The target is a DUF3347 domain-containing protein from a Thermoanaerobaculia bacterium.

Target sequence: MTPIPISPRCTTNPTERRLPMMIRKVLIPALLLFAGTAARAEQTPPPPDALFAVYDEIHDELAADRVAGVTAAASRLAALANAASEGANGAYVEVFQAAKKLDGEELEPLRTSFAELSRAMAGLAKASGFTGTQLYHCPMVKAYWLQPTSDTAVANPYYGSSMSKCGSRVNGID

Starting minibinder: EEEEDDEEDDEEIYEEAEREMKKAYEEEMQRELRENPDPEEHERIRRKYRERVDENFMDYFEYKKRKRREERRRRRRRRR

In silico complex, binder last:
Amino acid sequence: MTPIPISPRCTTNPTERRLPMMIRKVLIPALLLFAGTAARAEQTPPPPDALFAVYDEIHDELAADRVAGVTAAASRLAALANAASEGANGAYVEVFQAAKKLDGEELEPLRTSFAELSRAMAGLAKASGFTGTQLYHCPMVKAYWLQPTSDTAVANPYYGSSMSKCGSRVNGID
Amino acid sequence: EEEEDDEEDDEEIYEEAEREMKKAYEEEMQRELRENPDPEEHERIRRKYRERVDENFMDYFEYKKRKRREERRRRRRRRR
Repeated sequence: MTPIPISPRCTTNPTERRLPMMIRKVLIPALLLFAGTAARAEQTPPPPDALFAVYDEIHDELAADRVAGVTAAASRLAALANAASEGANGAYVEVFQAAKKLDGEELEPLRTSFAELSRAMAGLAKASGFTGTQLYHCPMVKAYWLQPTSDTAVANPYYGSSMSKCGSRVNGID
Repeated sequence: EEEEDDEEDDEEIYEEAEREMKKAYEEEMQRELRENPDPEEHERIRRKYRERVDENFMDYFEYKKRKRREERRRRRRRRR
């Protein structure tokens, strides 16, 4: 039972009254085509924006030498990636697998797993055409990460406060 | 005696940090030079990396000193 009364007043739904039977082209029956133009946009995979927003939360905690909430955010990221992976996009699968590895409460292991997650996220950005993020590399730790393109400051998540500015914008992962 | 060891270690750490950072940043610079075929951009890229070394060197040096002290404390505890 779904009382999906689609705008009934105008609804014209199915049975009432004299309305449904106007076989003359009086009606704007074309209005019954479900807005066929774009009606399916909601079935596309979630845009990667949501995944990058959660990734940015994790980055910011690690860049600040903090671990609180990292594992919970990583679980949310994994759930988003898993939901999106049904479209057979391998990049979402890689994000899912990498995010699951952020599963402890210690800073160094989380940073190690974050490096793997960052590589997966870079692959997702490339595969999805997402342009809201910029890739960084620190040659001292030899690891990559991403920050929003709106950021003006480098915030190294592997050294944190010890060497926050260690990083260069790069175009791809070697 | 302990301070004297720290001074010798600091000088060694300084030289090591300098070699490591210059090598790592040279490798990164060469990567960017290969990715950018425009010779007019090459001077900007080289300047960028010189500035990155200058900007980060003291932080890296202090970081290495902290790590060396932590390692020494760990060794002392294991030998006791």

Every structure and outcome here is computed, and no affinity has been measured.

What happens when the binder's Arg66 changes to Lys?

Prediction: The substitution is predicted to be harmless. Arg66, in the second helix, donates a hydrogen bond to the target's Ser162. The shorter Lys keeps the charge but makes no lasting contact, which suggests that this bond contributes little. The starting design remains the current lead.

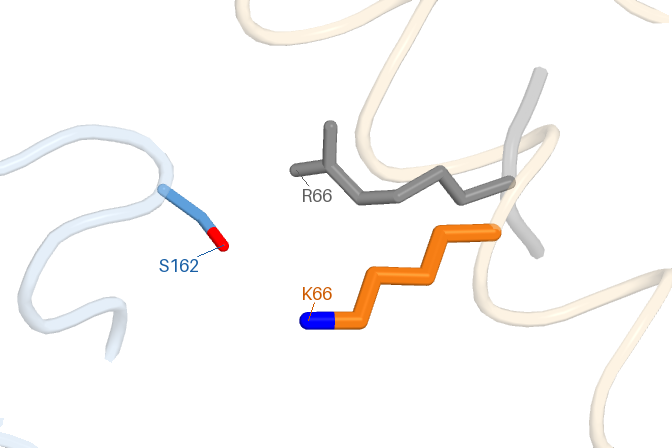
Arg66 to Lys beside target Ser162, with the old side chain in gray, the new one in orange and target residues in blue. In every panel, a dashed line is a polar contact in that particular model; a bond that most other predictions lack is treated as absent in the text.

How does Glu51 to Asp, in the same helix, compare?

Prediction: It comes out about level. Neither acid has a sustained contact with the target, so removing one methylene while keeping the charge has little to disturb. The current lead stays.

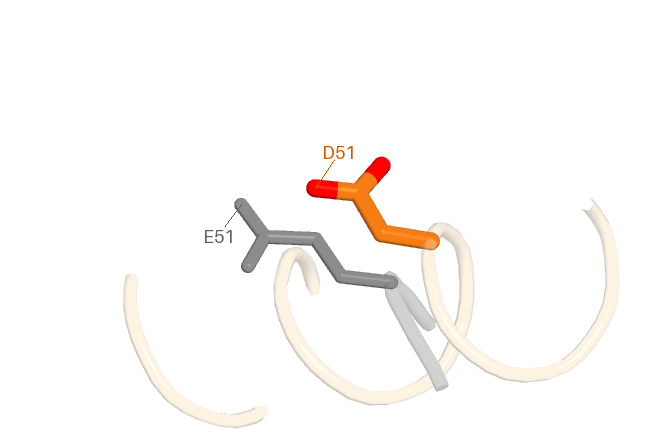
Glu51 to Asp, with no target residue near enough to draw.

What about two charge reversals in the first helix, Lys22 to Glu and Glu35 to Arg?

Prediction: The pair is computed to be neutral and is not kept. Position 22 makes no regular target contact either way. Glu35 sits near the like charge of the target's Asp174, and Arg removes that pairing without forming a lasting contact of its own.

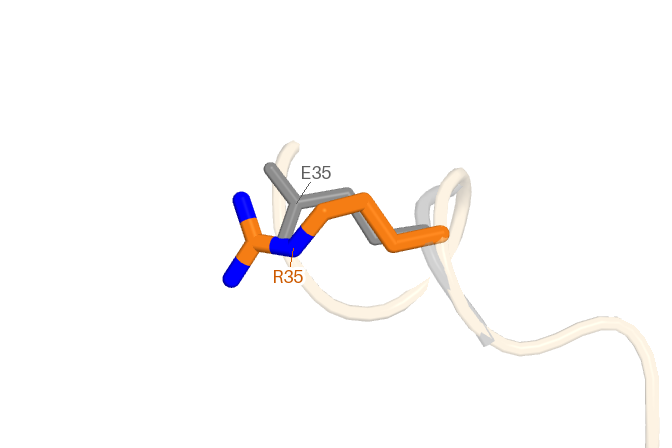
Glu35 to Arg, with the old binder laid onto the new pose and no target residue near enough to draw.

How does the binder respond to Ala24 to Met with Tyr63 to Phe?

Prediction: This variant falls far behind in the prediction. In the current lead, the small Ala24 rests against the target's Pro139, while Tyr63 lies against target Tyr159 and Ser162. Met adds bulk that may not fit, and Phe removes a hydroxyl. The variant cannot be placed reliably on the target, and either change could be responsible.

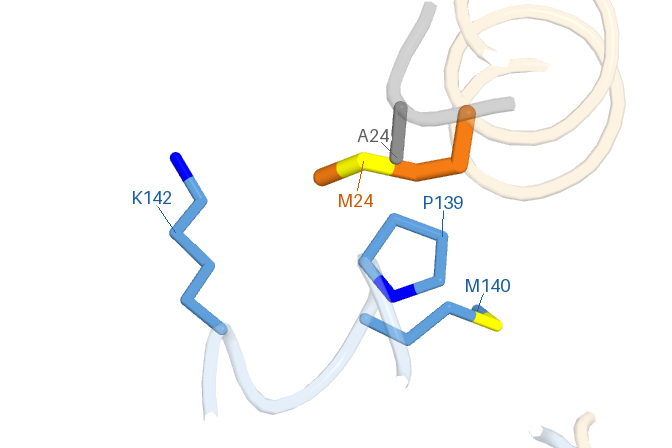
Ala24 to Met near target Pro139, Met140 and Lys142.

Suppose Met21 becomes Asp, Arg31 becomes His and Arg52 becomes Ala. What follows?

Prediction: These substitutions are predicted to destabilize the complex severely. Met21 normally leans on the target's Met140, a nonpolar partner poorly suited to Asp. Arg31 hydrogen-bonds to target Tyr144 and forms a salt bridge with Asp174, and Arg52 hydrogen-bonds to target Ser168. With all three altered and no dependable binding geometry, the blame cannot be divided.

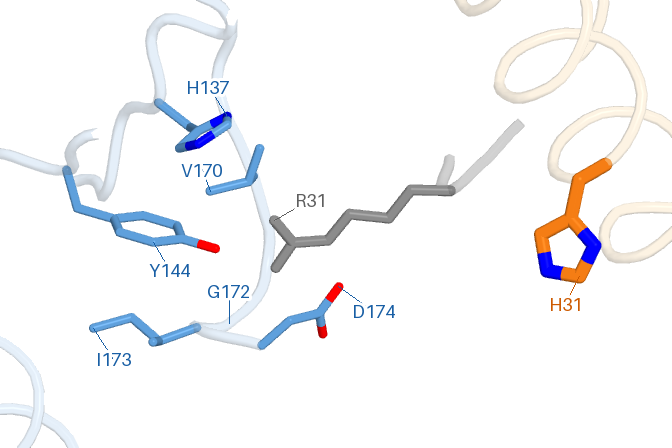
Arg31 to His near target His137, Tyr144 and Asp174, with the variant laid onto the earlier design's pose.

What is the effect of Glu28 to Asp together with Asp59 to Asn?

Prediction: The pair is expected to reduce affinity. Yet Asp28, like Glu, hydrogen-bonds to the target's His137 and touches Pro139, and position 59 still just brushes target Ser162 and Met163. One side chain is shorter and the other has lost its charge, but the contacts do not explain the decline.

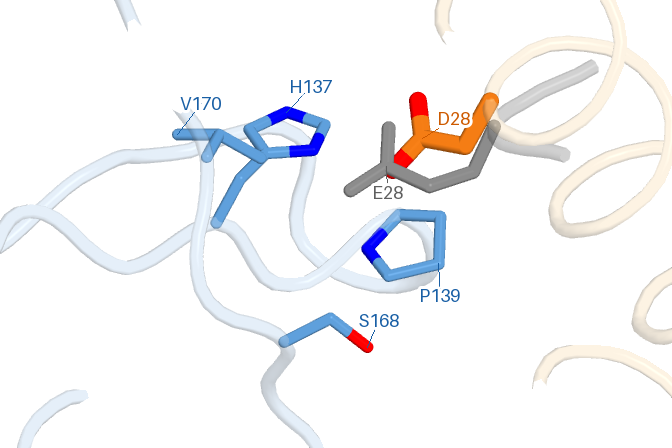
Glu28 to Asp beside target His137 and Pro139.

Where do Ala24 to Gly and Glu55 to Gly leave the design?

Prediction: They leave it far behind in the prediction. Without its methyl group, position 24 only grazes the target's Pro139 and Met140, and position 55 loses its salt bridge to target Lys165. Glycine also favors helices much less than Ala or Glu, so one in each helix may loosen the scaffold.

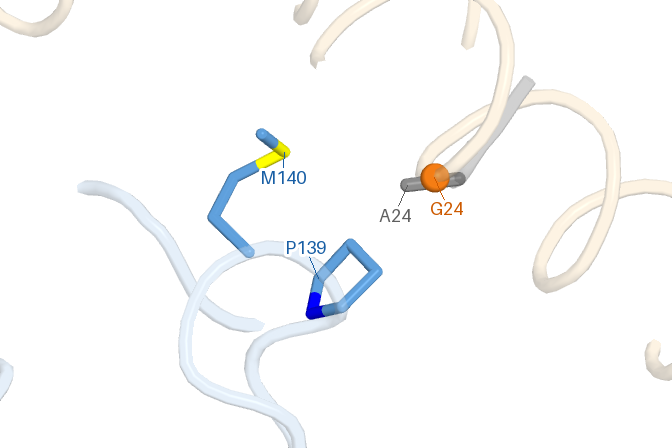
Ala24 to Gly facing target Pro139 and Met140.

What comes of combining Arg31 to Tyr, Tyr60 to Ile and Tyr63 to Ile?

Prediction: The combination is computed to be highly unfavorable, with no trustworthy placement on the target. Tyr60 had covered the target's Met140 and Met163, and Tyr63 had met its Tyr159 and Ser162. Aromatic rings pair well with methionine, and the shorter, branched Ile may not span these surfaces. Position 31 also loses the charge that paired with target Asp174, so no single cause is isolated.

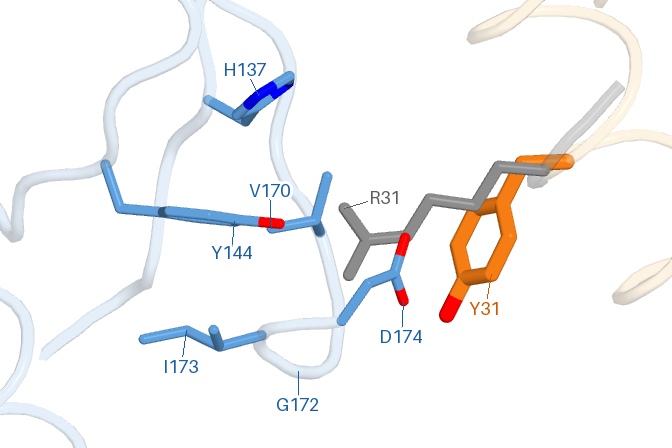
Arg31 to Tyr near target His137, Tyr144 and Asp174.

How do Arg31 to Pro, Arg52 to Pro and Asn56 to Phe fare?

Prediction: Together they are predicted to be very harmful, and the binding geometry becomes uncertain. Proline cannot donate the backbone hydrogen bond that a helix needs, and here each helix receives one in place of an Arg that contacts the target. Asn56 lies at the edge of contact with target Met163, Lys165 and Cys166, where a phenyl ring might be crowded.

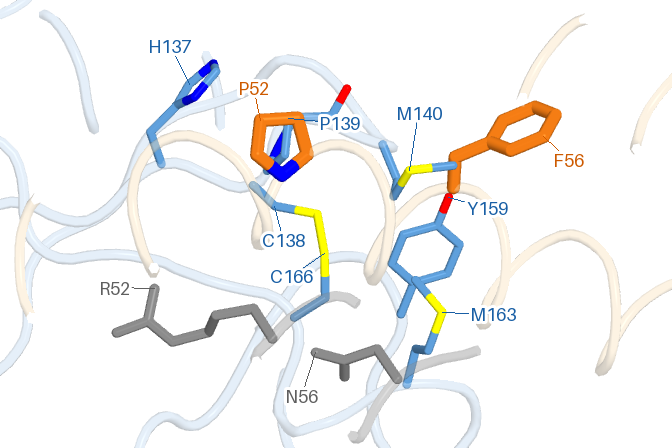
Asn56 to Phe and Arg52 to Pro near target Pro139, Met163 and Cys166, with the variant laid onto the earlier design's pose.

And if the substitutions are Glu20 to Phe, Arg31 to Asn and Asp59 to Ala?

Prediction: The variant is expected to reduce affinity sharply. Phe20 settles against the target's Met140, which Glu only skimmed, and Ala59 remains marginal beside target Ser162 and Met163. The short, neutral Asn31 gives up the links to target Tyr144 and Asp174. The cause is not isolated, but an added nonpolar contact evidently does not guarantee a better prediction.

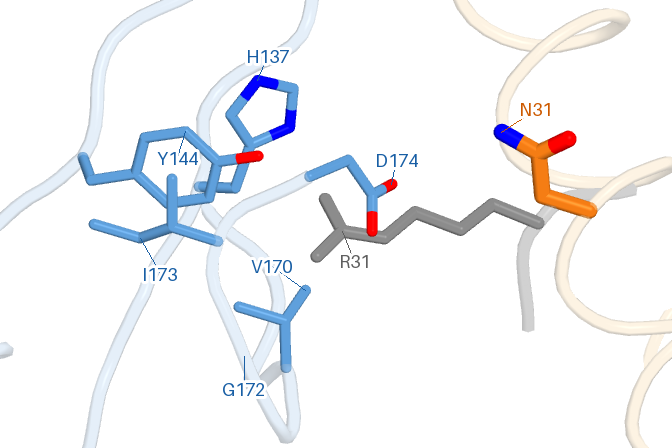
Arg31 to Asn near target His137, Tyr144 and Asp174.

What do three lysines do, through Glu35 to Lys, Arg52 to Lys and Glu55 to Lys?

Prediction: They are predicted to destabilize the complex. Lys35 gains a salt bridge to the target's Asp174, but the binder's Arg31 loses its own, so one bridge merely replaces another. Lys52 keeps the hydrogen bond to target Ser168 with less surface contact. At position 55, a salt bridge to target Lys165 gives way to a glancing encounter between like charges, a plausible cost.

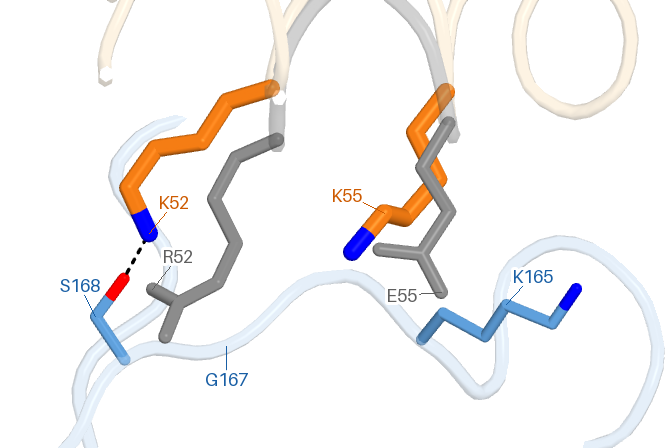
Arg52 to Lys and Glu55 to Lys beside target Lys165, Gly167 and Ser168.

What does Tyr25 to Leu do on its own?

Prediction: This substitution is computed to be unfavorable. Tyr25, in the first helix, lies across the target's Pro139 and Met140. Leu scarcely reaches Pro139 and loses Met140, suggesting that nonpolar character is not enough without suitable reach and shape.

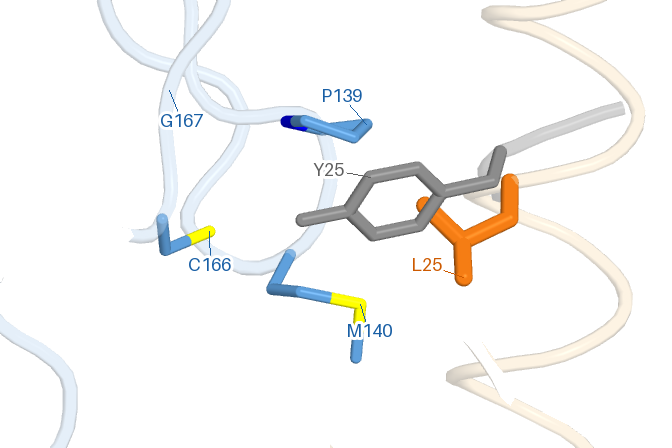
Tyr25 to Leu facing target Pro139 and Met140.

And Tyr25 to Gly?

Prediction: Gly comes out far behind in the prediction, with no reliable docking arrangement. Removing the side chain presumably leaves a gap over the target's Pro139 and Met140, and it may weaken the helix too. The starting design is still the current lead.

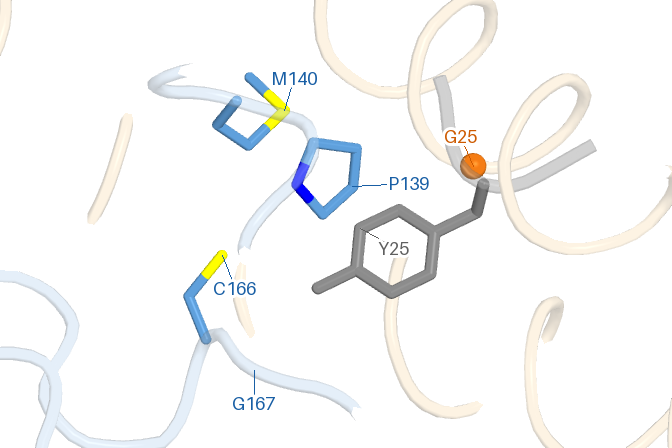
Tyr25 to Gly near target Pro139 and Met140.

What results from Glu26 to Asn, Arg31 to Lys and Glu35 to Arg?

Prediction: The set is predicted to be helpful, and all three substitutions enter the current lead. Position 26 stays clear of the target. Lys31 gives up the hydrogen bond to target Tyr144 and the salt bridge to Asp174, and both it and Arg35 only skirt that acid. The binder's Glu28 also loses its hydrogen bond to target His137.

These contacts do not explain the gain, though they show that Arg31's bonds are dispensable in this setting. A more positive surface facing the target's Asp174 may help, but Arg35 brought no gain when paired with Glu22.

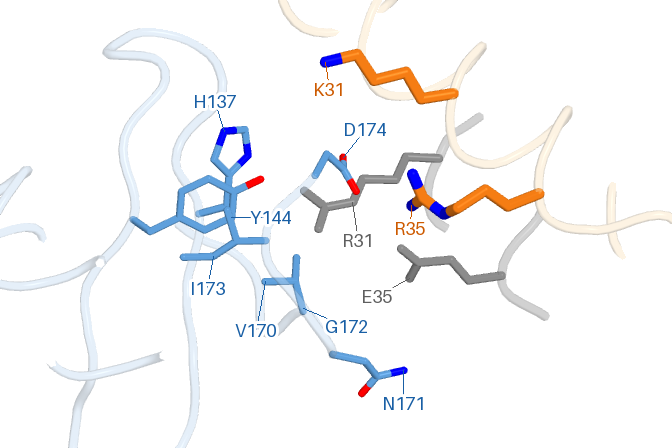
Arg31 to Lys and Glu35 to Arg near target His137, Tyr144 and Asp174.

How does this current lead respond to Tyr25 to Met?

Prediction: The substitution is predicted to destabilize the complex greatly. It trades the rigid ring lying against the target's Pro139 and Met140 for a flexible chain. The variant has no convincing position on the target, so its contacts cannot tell us why. Tyr25 stays.

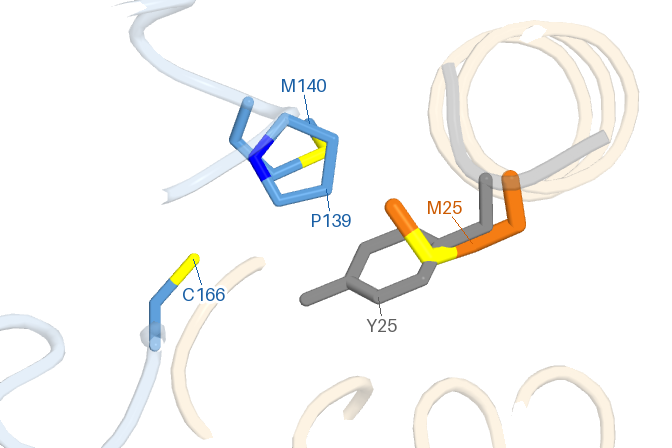
Tyr25 to Met near target Pro139, Met140 and Cys166, with the variant laid onto the earlier design's pose.

What about Glu20 to Ile, Tyr25 to Trp and Tyr60 to Val?

Prediction: This variant is computed to be strongly unfavorable, and its placement is unreliable. All three positions border the target's Met140, although Glu20 only marginally. Trp may be too bulky beside target Pro139, or Val too short to cover target Met140 and Met163. Both Ile and Val also favor helices only modestly.

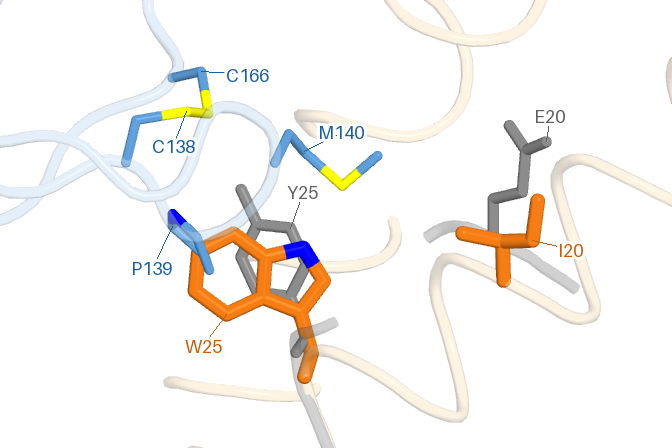
Tyr25 to Trp and Glu20 to Ile near target Pro139 and Met140, with the variant laid onto the earlier design's pose.

What happens with Arg52 to Met and Arg78 to Ala?

Prediction: The pair is expected to enhance affinity, and both substitutions join the current lead. Met52 surrenders the hydrogen bond to the target's Ser168 and lightly touches Gly167 and Ser168. Meanwhile the binder's Glu55 regains close contact and a salt bridge with target Lys165, perhaps because Arg52 no longer competes for its charge. Position 78 is away from the interface, which makes Met52 the likelier contributor, though the two are not tested apart.

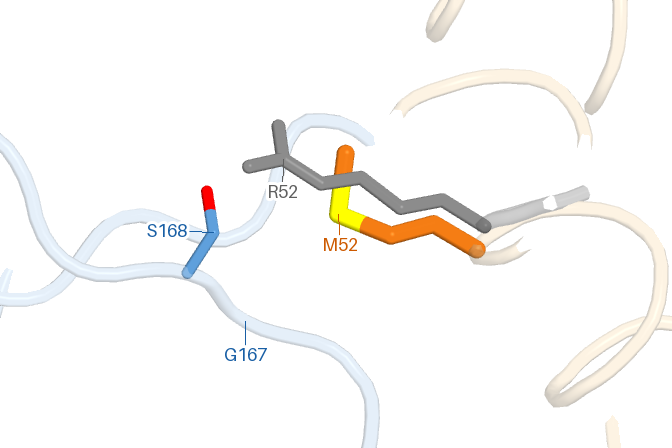
Arg52 to Met beside target Gly167 and Ser168.

How does Tyr25 to Met fare in this background?

Prediction: This time it comes out ahead in the prediction and is kept. Met25 holds both of the ring's contacts, with the target's Pro139 and Met140, while the binder's Met52 now nestles against target Pro139 and Gly167. The only differences from the earlier Met25 variant are Met52 and Ala78. A reasonable inference is that the slimmer side chain at 25 lets Met52 close in on the proline, whereas Arg52 could not complete that nonpolar patch.

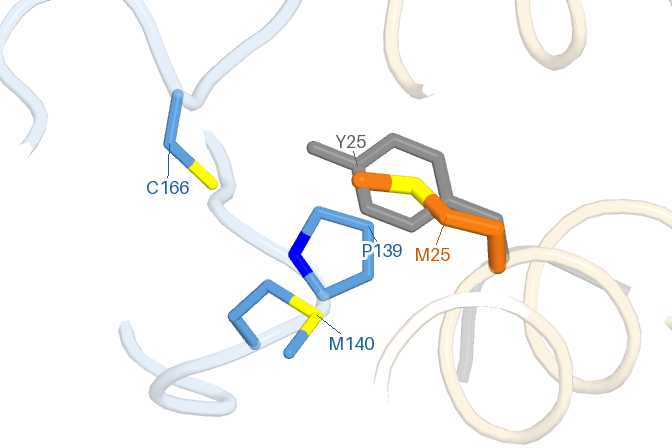
Tyr25 to Met beside target Pro139, Met140 and Cys166.

This variant is the best overall, far ahead of the starting design in the prediction and with a confidently modelled interface. It carries Tyr25 to Met, Glu26 to Asn, Arg31 to Lys, Glu35 to Arg, Arg52 to Met and Arg78 to Ala.

Final minibinder: EEEEDDEEDDEEIYEEAEREMKKAMNEEMQKELRRNPDPEEHERIRRKYREMVDENFMDYFEYKKRKRREERRRRRRARR

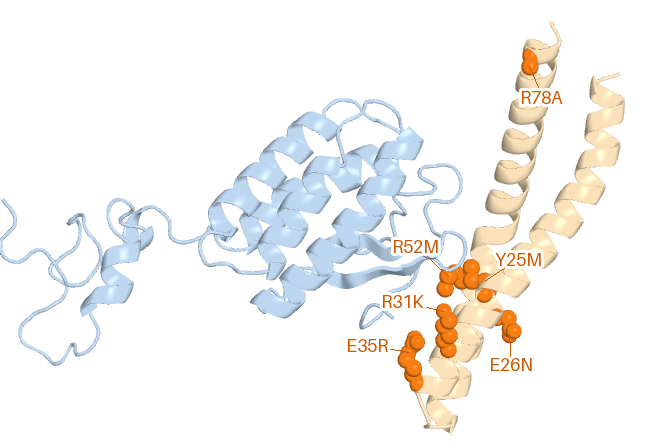
The whole final complex, with the target in pale blue, the binder in pale orange and side chains that differ from the start as orange spheres.

What, then, does this target want from a binder? The predictions favor nonpolar cover for its loop residues Pro139, Met140 and Met163. The binder supplies this with Met21, a small Ala24, Met25, Met52 and the ring of Tyr60, while Tyr63 lies against target Tyr159 and Ser162. Positions 25 and 52 are best chosen together: Tyr25 is favored in designs with Arg52, and Met25 wins only once Met52 and Ala78 are present.

Around this core, the final model places binder Glu28 against target His137 and Pro139, Lys48 against target Ser168 and Asp59 against target Met163. The binder's Asn56 fits among target Met163, Lys165 and Cys166 and hydrogen-bonds to the Cys166 backbone. Arg35 provides a positive partner for target Asp174, while Arg66's hydrogen bond to target Ser162 appears optional.

The predictions argue against Leu or Gly in place of Tyr25. With less certainty, because the substitutions come in groups, they also discourage Gly or Pro within the helices, bulk at 24, an acid at 21, short branched side chains at 60 and 63, and a positive charge at 55 facing target Lys165.